Client: The target is an MmcQ/YjbR family DNA-binding protein from Microbacterium: MAAIEDVRALGTELERSYPVRVRGRLKFRVGQLVYVAFSLDESVMGFAFPKEEREALVGGDPRKFQMPSTSDLRFNWVHAELAALEPAEARELVVDAWRMVVPNKLARAYDLAHPGGPG

The starting nanobody, numbered sequentially, is: QVQLVESGGGSVQAGGSLRLSCAASGSISRFIVMGWYRQAPGKQRELVAAIDSDGITLYADFVKGRFTISRDNAKNTVYLQMNSLKPEDTAVYYCKAIAPRSPTSRRRVRYWGQGTQVTVSS

Predicted complex (target, then binder):
Amino acid sequence: MAAIEDVRALGTELERSYPVRVRGRLKFRVGQLVYVAFSLDESVMGFAFPKEEREALVGGDPRKFQMPSTSDLRFNWVHAELAALEPAEARELVVDAWRMVVPNKLARAYDLAHPGGPG
Amino acid sequence: QVQLVESGGGSVQAGGSLRLSCAASGSISRFIVMGWYRQAPGKQRELVAAIDSDGITLYADFVKGRFTISRDNAKNTVYLQMNSLKPEDTAVYYCKAIAPRSPTSRRRVRYWGQGTQVTVSS
């Protein structure tokens, strides 16, 4: 079972990433781009994810993944229930989201340094 | 659809050499990283060496210059030249590759080989 504590450190440790709180909700940013955001009760993680693959992700495991709100459908964004994820799975989703908001060269340097994944 | 096929494992006396190969087969565009892990009985799997698509390499500290990773980009094949082998190097060696999920995707897919046994006798 994953919890916010399984991914919290990545919001600081990933290059150019920093955590912020907006109206009590923890978010991870690169520059002005939010790539991860948590619900107030910290049970749901929103994360950057390609729109083109989103319906397949949700349809494949609707216990884990849900579509975002109607107003967010235009963004590359999807939701996950943290308690339905394994910790390693949650960390992988955060790093995938981070890769979407950094230059390719930076993402590749991370992949070389972490060939087994984010740990 | 990707399969990683290892070869070159076997038995050797301490101080000897082996060369491992890992070829990717199937429908694949281009690996971002290829590398080698090993697992001895009762131990956790550990990184040995990795190489990216630009040829930049990373080695575990225990390698200490004894192993060299190299890559033939045209064949999507990675090699591990292992010299000055020690009994402590006895393990199953696994090839690993990281690729994008699709040509333009920032998401990663990881592939593992089936492993090849390396045994180093005293």

Consultant: All structures and effects on binding here are computed predictions, not measurements.

Client: What would you anticipate from R110Y in the binder's CDR3?

Consultant: A predicted improvement. The arginine forms a salt bridge with target E92 but sits near the like charge of target R99. Tyrosine hydrogen-bonds to both and lies against target G116 and G117, so it probably relieves repulsion while adding packing. This candidate becomes the reference.

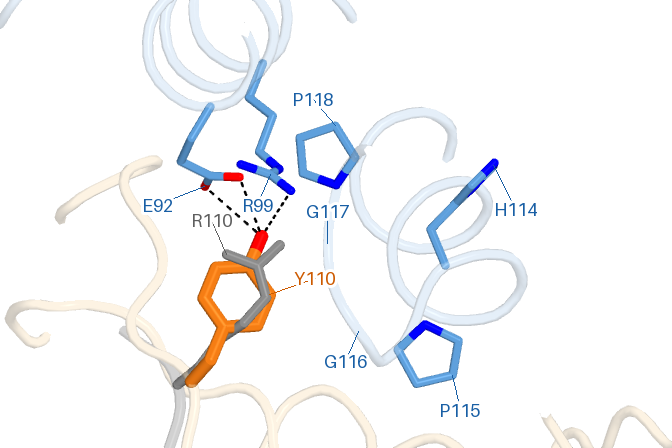
R110Y near target E92, R99 and G116, with the old side chain gray, the new one orange and target residues blue. Throughout, dashed lines are the polar contacts of just the one model drawn; the text follows the consensus of the predictions, so the two can differ.

Client: Does I98V+S105I+R107H, all in CDR3, damage binding?

Consultant: It does, severely, in the prediction. In the reference, I98 rests on target D111 and P115, S105 grazes target E53, and R107 pairs with E53 while contacting target F49, P50 and D96. The candidate has no reliable pose. Losing the salt bridge could matter, but the mutations can't be separated.

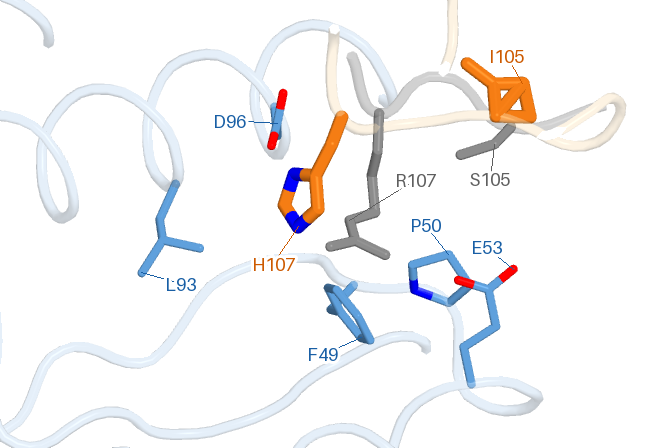
R107H and S105I near target F49, P50, E53 and D96.

Client: How would you describe the impact of A50E+S102D+S105D?

Consultant: Strongly negative, by prediction, with no dependable binding mode. A50 in CDR2 lightly touches target L112 and P115, S102 has no lasting contact, and S105 is near target E53. Acids may be unwelcome beside a nonpolar patch or another acid, though none is tested alone.

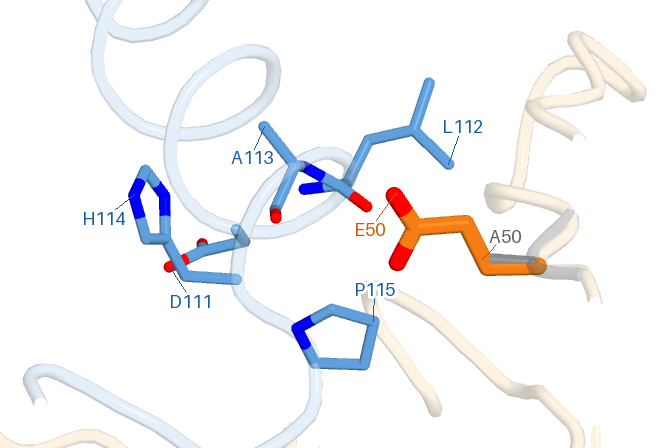
A50E laid onto the reference pose, near target L112 and P115.

Client: Y110L would impair recognition. True?

Consultant: True, predicted recognition is greatly impaired. Leucine can't make tyrosine's hydrogen bonds to target E92 and R99, and only brushes target P115 to G117. Binder V33 and Y37 lose some packing too. Hydrophobicity alone seems insufficient here.

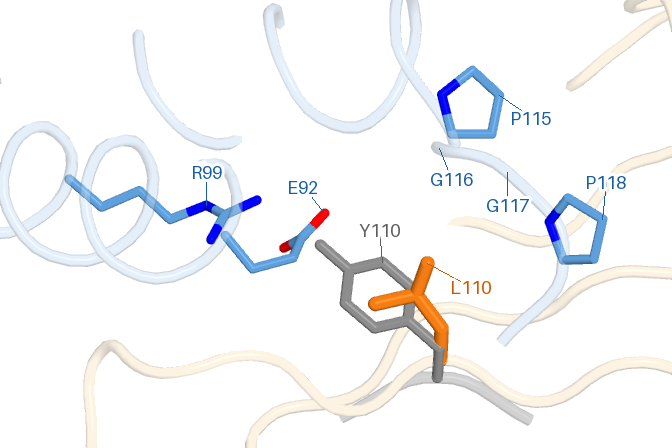
Y110L near target E92, R99, G116 and G117.

Client: How do you rate R108Y in the binder's CDR3?

Consultant: Very harmful, the predictions say. Tyrosine still contacts target R99 and D111, but the salt bridge to D111 becomes a neutral hydrogen bond, and binder R106 loses some contacts. The charge pair apparently outweighs any repulsion from R99.

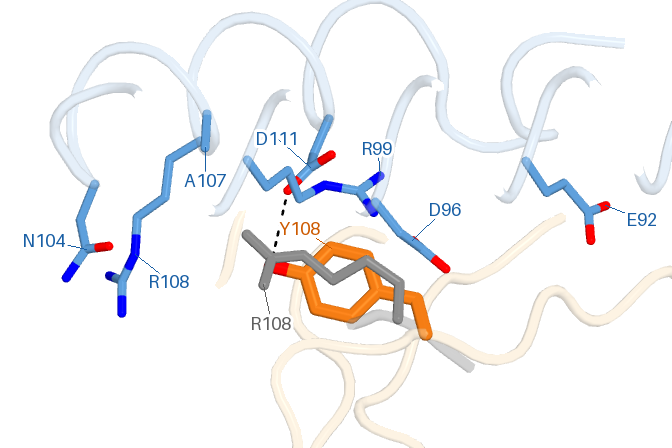
Binder R108Y near target D96, R99 and D111.

Client: What would you expect from I32D in CDR1?

Consultant: A steep predicted decline, with no trustworthy pose. Isoleucine lies against the target's R108 and D111. Aspartate might seem a partner for that arginine, but it removes nonpolar surface and brings a like charge toward D111, which may explain the result.

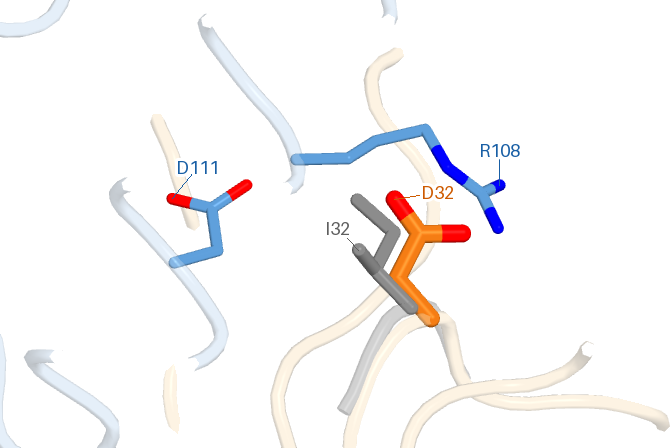
I32D laid onto the reference pose, near target R108 and D111.

Client: Does I56T+L58Y+Y110G hurt binding?

Consultant: It does; predicted binding suffers badly, and the pose becomes uncertain. In CDR2, I56 and L58 cover target L112, with L58 also reaching target A113. Glycine removes the whole side chain at binder 110. Both regions change together, so I can't apportion the loss.

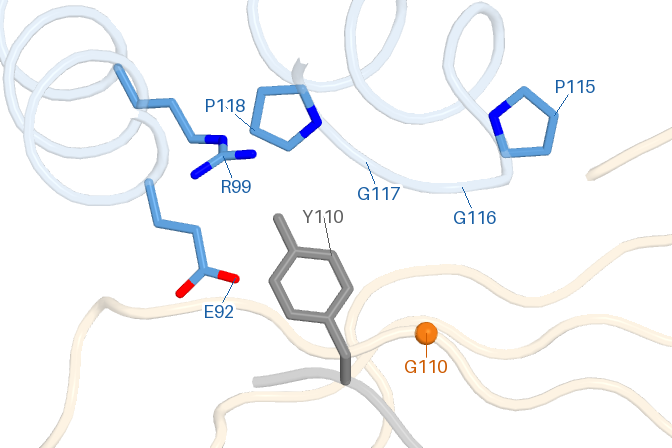
Y110G near target E92, R99, G116 and G117.

Client: What is the impact of S105F in CDR3?

Consultant: Strongly negative in the model. Serine skims target E53, phenylalanine merely skims target N104, and binder V33 loses contact with target P115. The ring finds no real packing, but these contacts don't explain so large a drop.

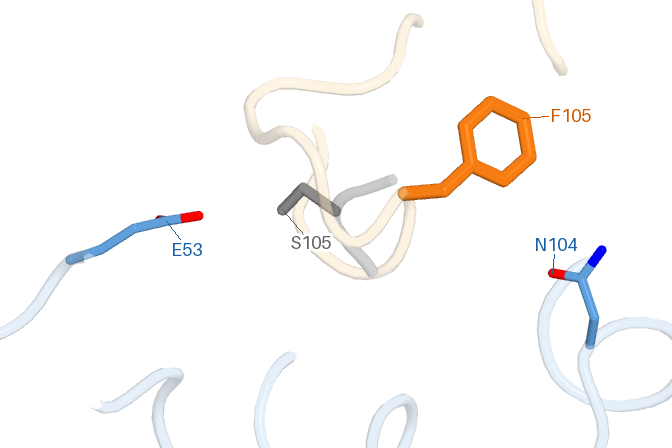
S105F near target E53 and N104.

Client: Y110E would impair recognition. Is that so?

Consultant: Yes, heavily, as predicted. Glutamate gives up tyrosine's bonds to target E92 and R99 and its packing on the target's glycines, leaving a faint touch on target P115. It forms no salt bridge with R99, perhaps because E92 repels it.

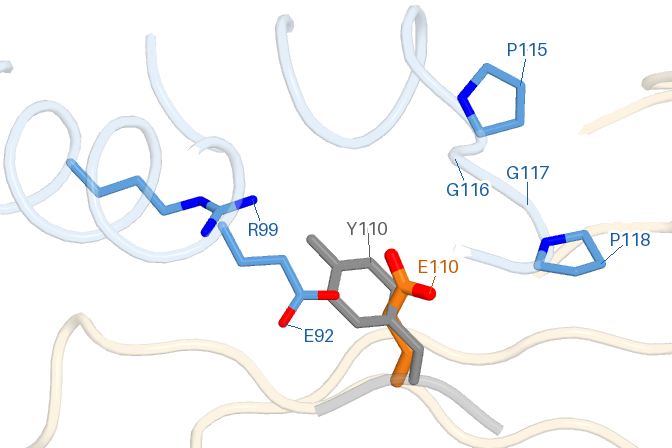
Y110E near target E92, R99 and P115.

Client: How do you rate R30S in CDR1?

Consultant: Neutral, most likely, for predicted binding. Neither side chain makes a persistent contact with the target, which probably explains it. The reference still carries only R110Y.

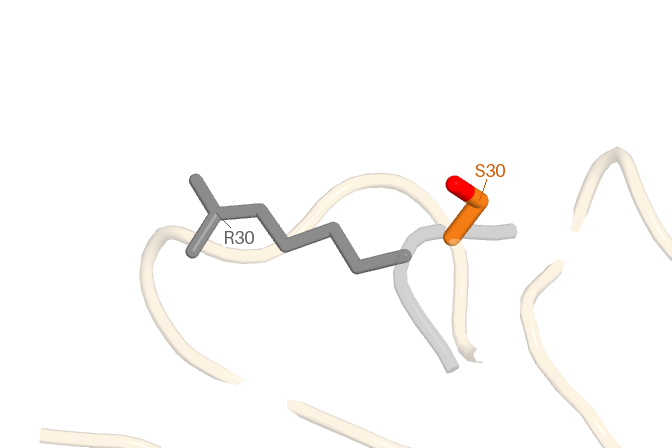
R30S, with no target residue close enough to be drawn.

Client: What would you anticipate from I32L+L58N+R106K?

Consultant: A predicted improvement. N58 keeps contact with target L112 and adds a hydrogen bond to its backbone, while binder A50 settles against target L112 and P115. L32 touches target R108 and D111 more lightly than isoleucine. K106 retains target M100 and N104 but drops arginine's bonds to the backbone of target R99 and V102. Better contact around L112 may outweigh those losses, though no mutation is isolated. All three join the reference.

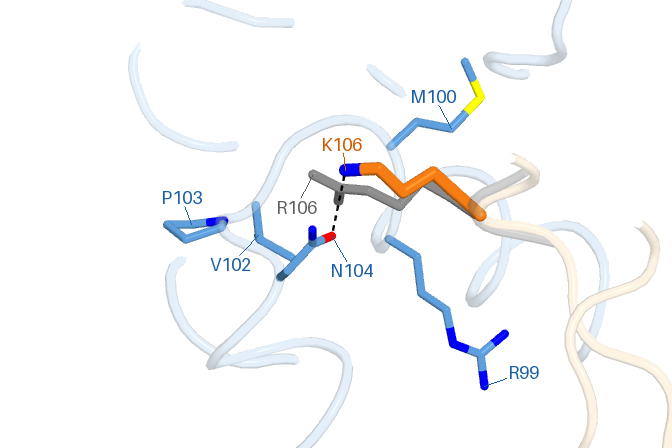
R106K near target R99, M100, V102 and N104.

Client: Does I51Y in CDR2 damage binding?

Consultant: It does; modelled binding suffers. Either residue only grazes target L112. Packing on that leucine shifts from binder A50 to binder D52, so the larger ring may be nudging the loop without contributing much itself.

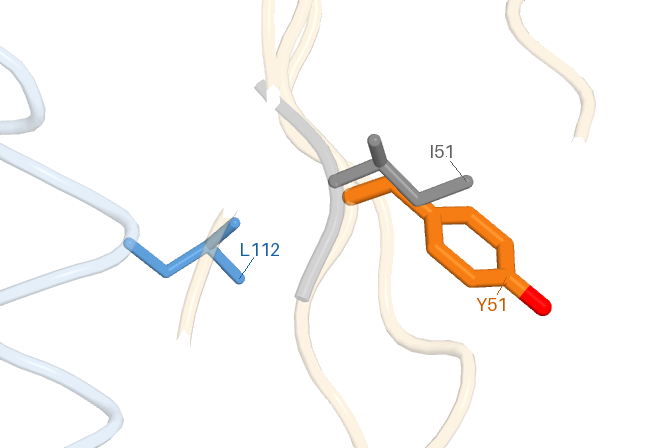
I51Y near target L112.

Client: How would you describe N58T+K96Y+K106N?

Consultant: Very negative, according to the prediction. T58 loses the hydrogen bond to target L112's backbone. Position 96 in CDR3 moves its contact from target G116 to P115, and N106 leaves target M100 and N104 for F65. Framework residue Y37 also loses its hold on G116. This suggests a shifted pose, with no single cause identifiable.

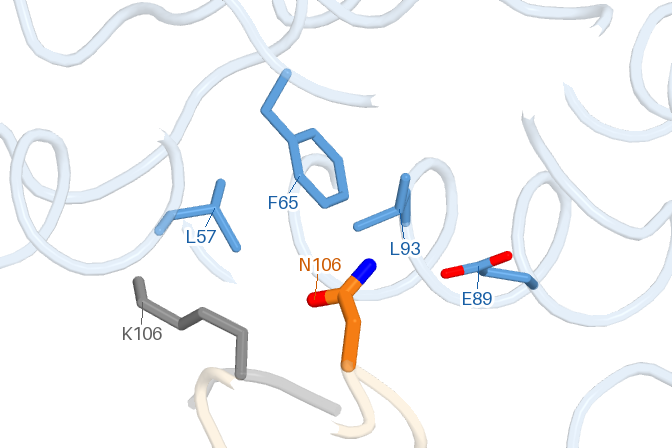
K106N, with the old binder laid onto the new pose, near target L57, F65, E89 and L93.

Client: The reversion Y110R would impair recognition. True?

Consultant: True, predicted recognition is impaired. Arginine keeps the packing on target G116 and G117, bridges to target E92 and bonds to target P115's backbone. However, tyrosine's hydrogen bond to target R99 gives way to neighboring positive charges, plausibly the deciding cost.

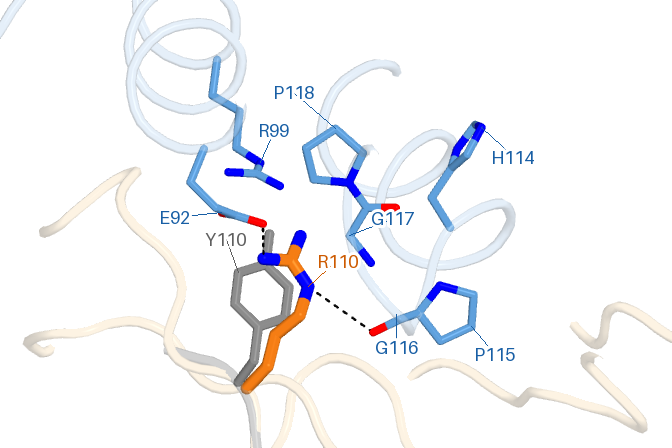
Y110R near target E92, R99, P115 and G116.

Client: How do you rate I98L+K106T+R108H?

Consultant: Harmful, by prediction. L98 keeps target D111 but loses target P115, and T106 trades target M100 and N104 for P50 and E53. H108 hydrogen-bonds to target D96 and R99 but lacks the salt bridge to D111. That echoes R108Y, although the other mutations may share the cost.

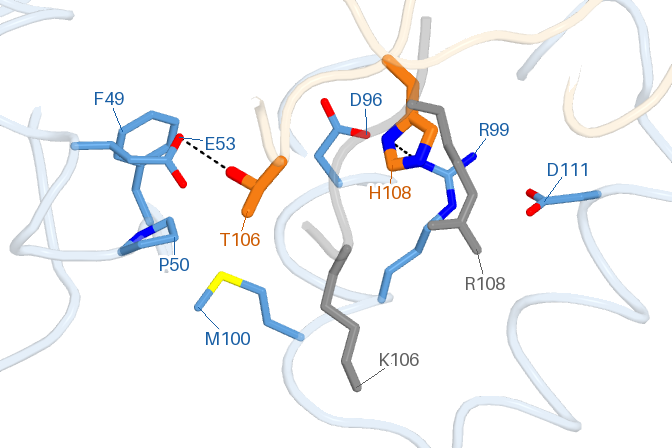
Binder R108H and K106T near target P50, E53, D96, R99 and D111.

Client: What would you expect from K96T?

Consultant: A large predicted improvement. Threonine keeps lysine's contact with target G116 and adds a hydrogen bond to target P115's backbone. Framework residue W112 gains a bond to G116's backbone and binder Y110 reaches target P118, although Y110 and K106 lose their bonds to target E92 and N104, respectively. Lysine bonds to P115 in some earlier designs too, so the benefit may lie in a shorter side chain letting the target's tail sit closer. This becomes the reference.

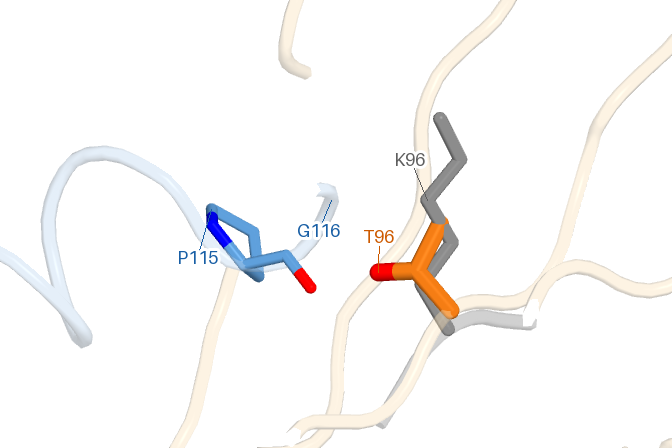
K96T near target P115 and G116.

Client: Which design is best overall?

Consultant: That last candidate, I32L+L58N+K96T+R106K+R110Y relative to the start. Its predicted binding is far better, and its interface is modelled with confidence: QVQLVESGGGSVQAGGSLRLSCAASGSISRFLVMGWYRQAPGKQRELVAAIDSDGITNYADFVKGRFTISRDNAKNTVYLQMNSLKPEDTAVYYCTAIAPRSPTSKRRVYYWGQGTQVTVSS

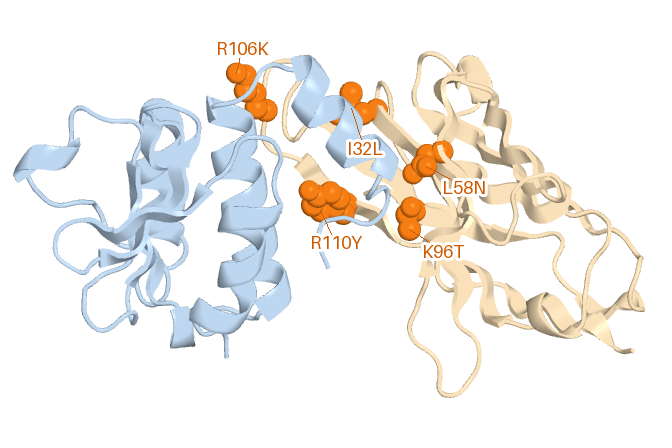
The final complex, target pale blue and binder pale orange, with side chains that differ from the start as orange spheres.

Client: What does this target want from a binder?

Consultant: The predictions favor a close fit around target L112 and the tail from P115 to P118. Binder V33, Y37, L47, A50, I56 and I98 supply the packing, while Y37, N58, T96 and W112 hydrogen-bond to the target's backbone. At binder 96, small, polar threonine is preferred to lysine.

They also favor matched charges: binder R107 with target E53, binder R108 with target D111, and binder D52 and D54 with the target's R108. Binder 110 does best with tyrosine, which can both pack against the tail and hydrogen-bond to target R99.

The predictions argue against aspartate at binder 32, bulky rings at 51 or 105, tyrosine in place of the arginine at 108, and leucine, glutamate or, less severely, arginine at 110.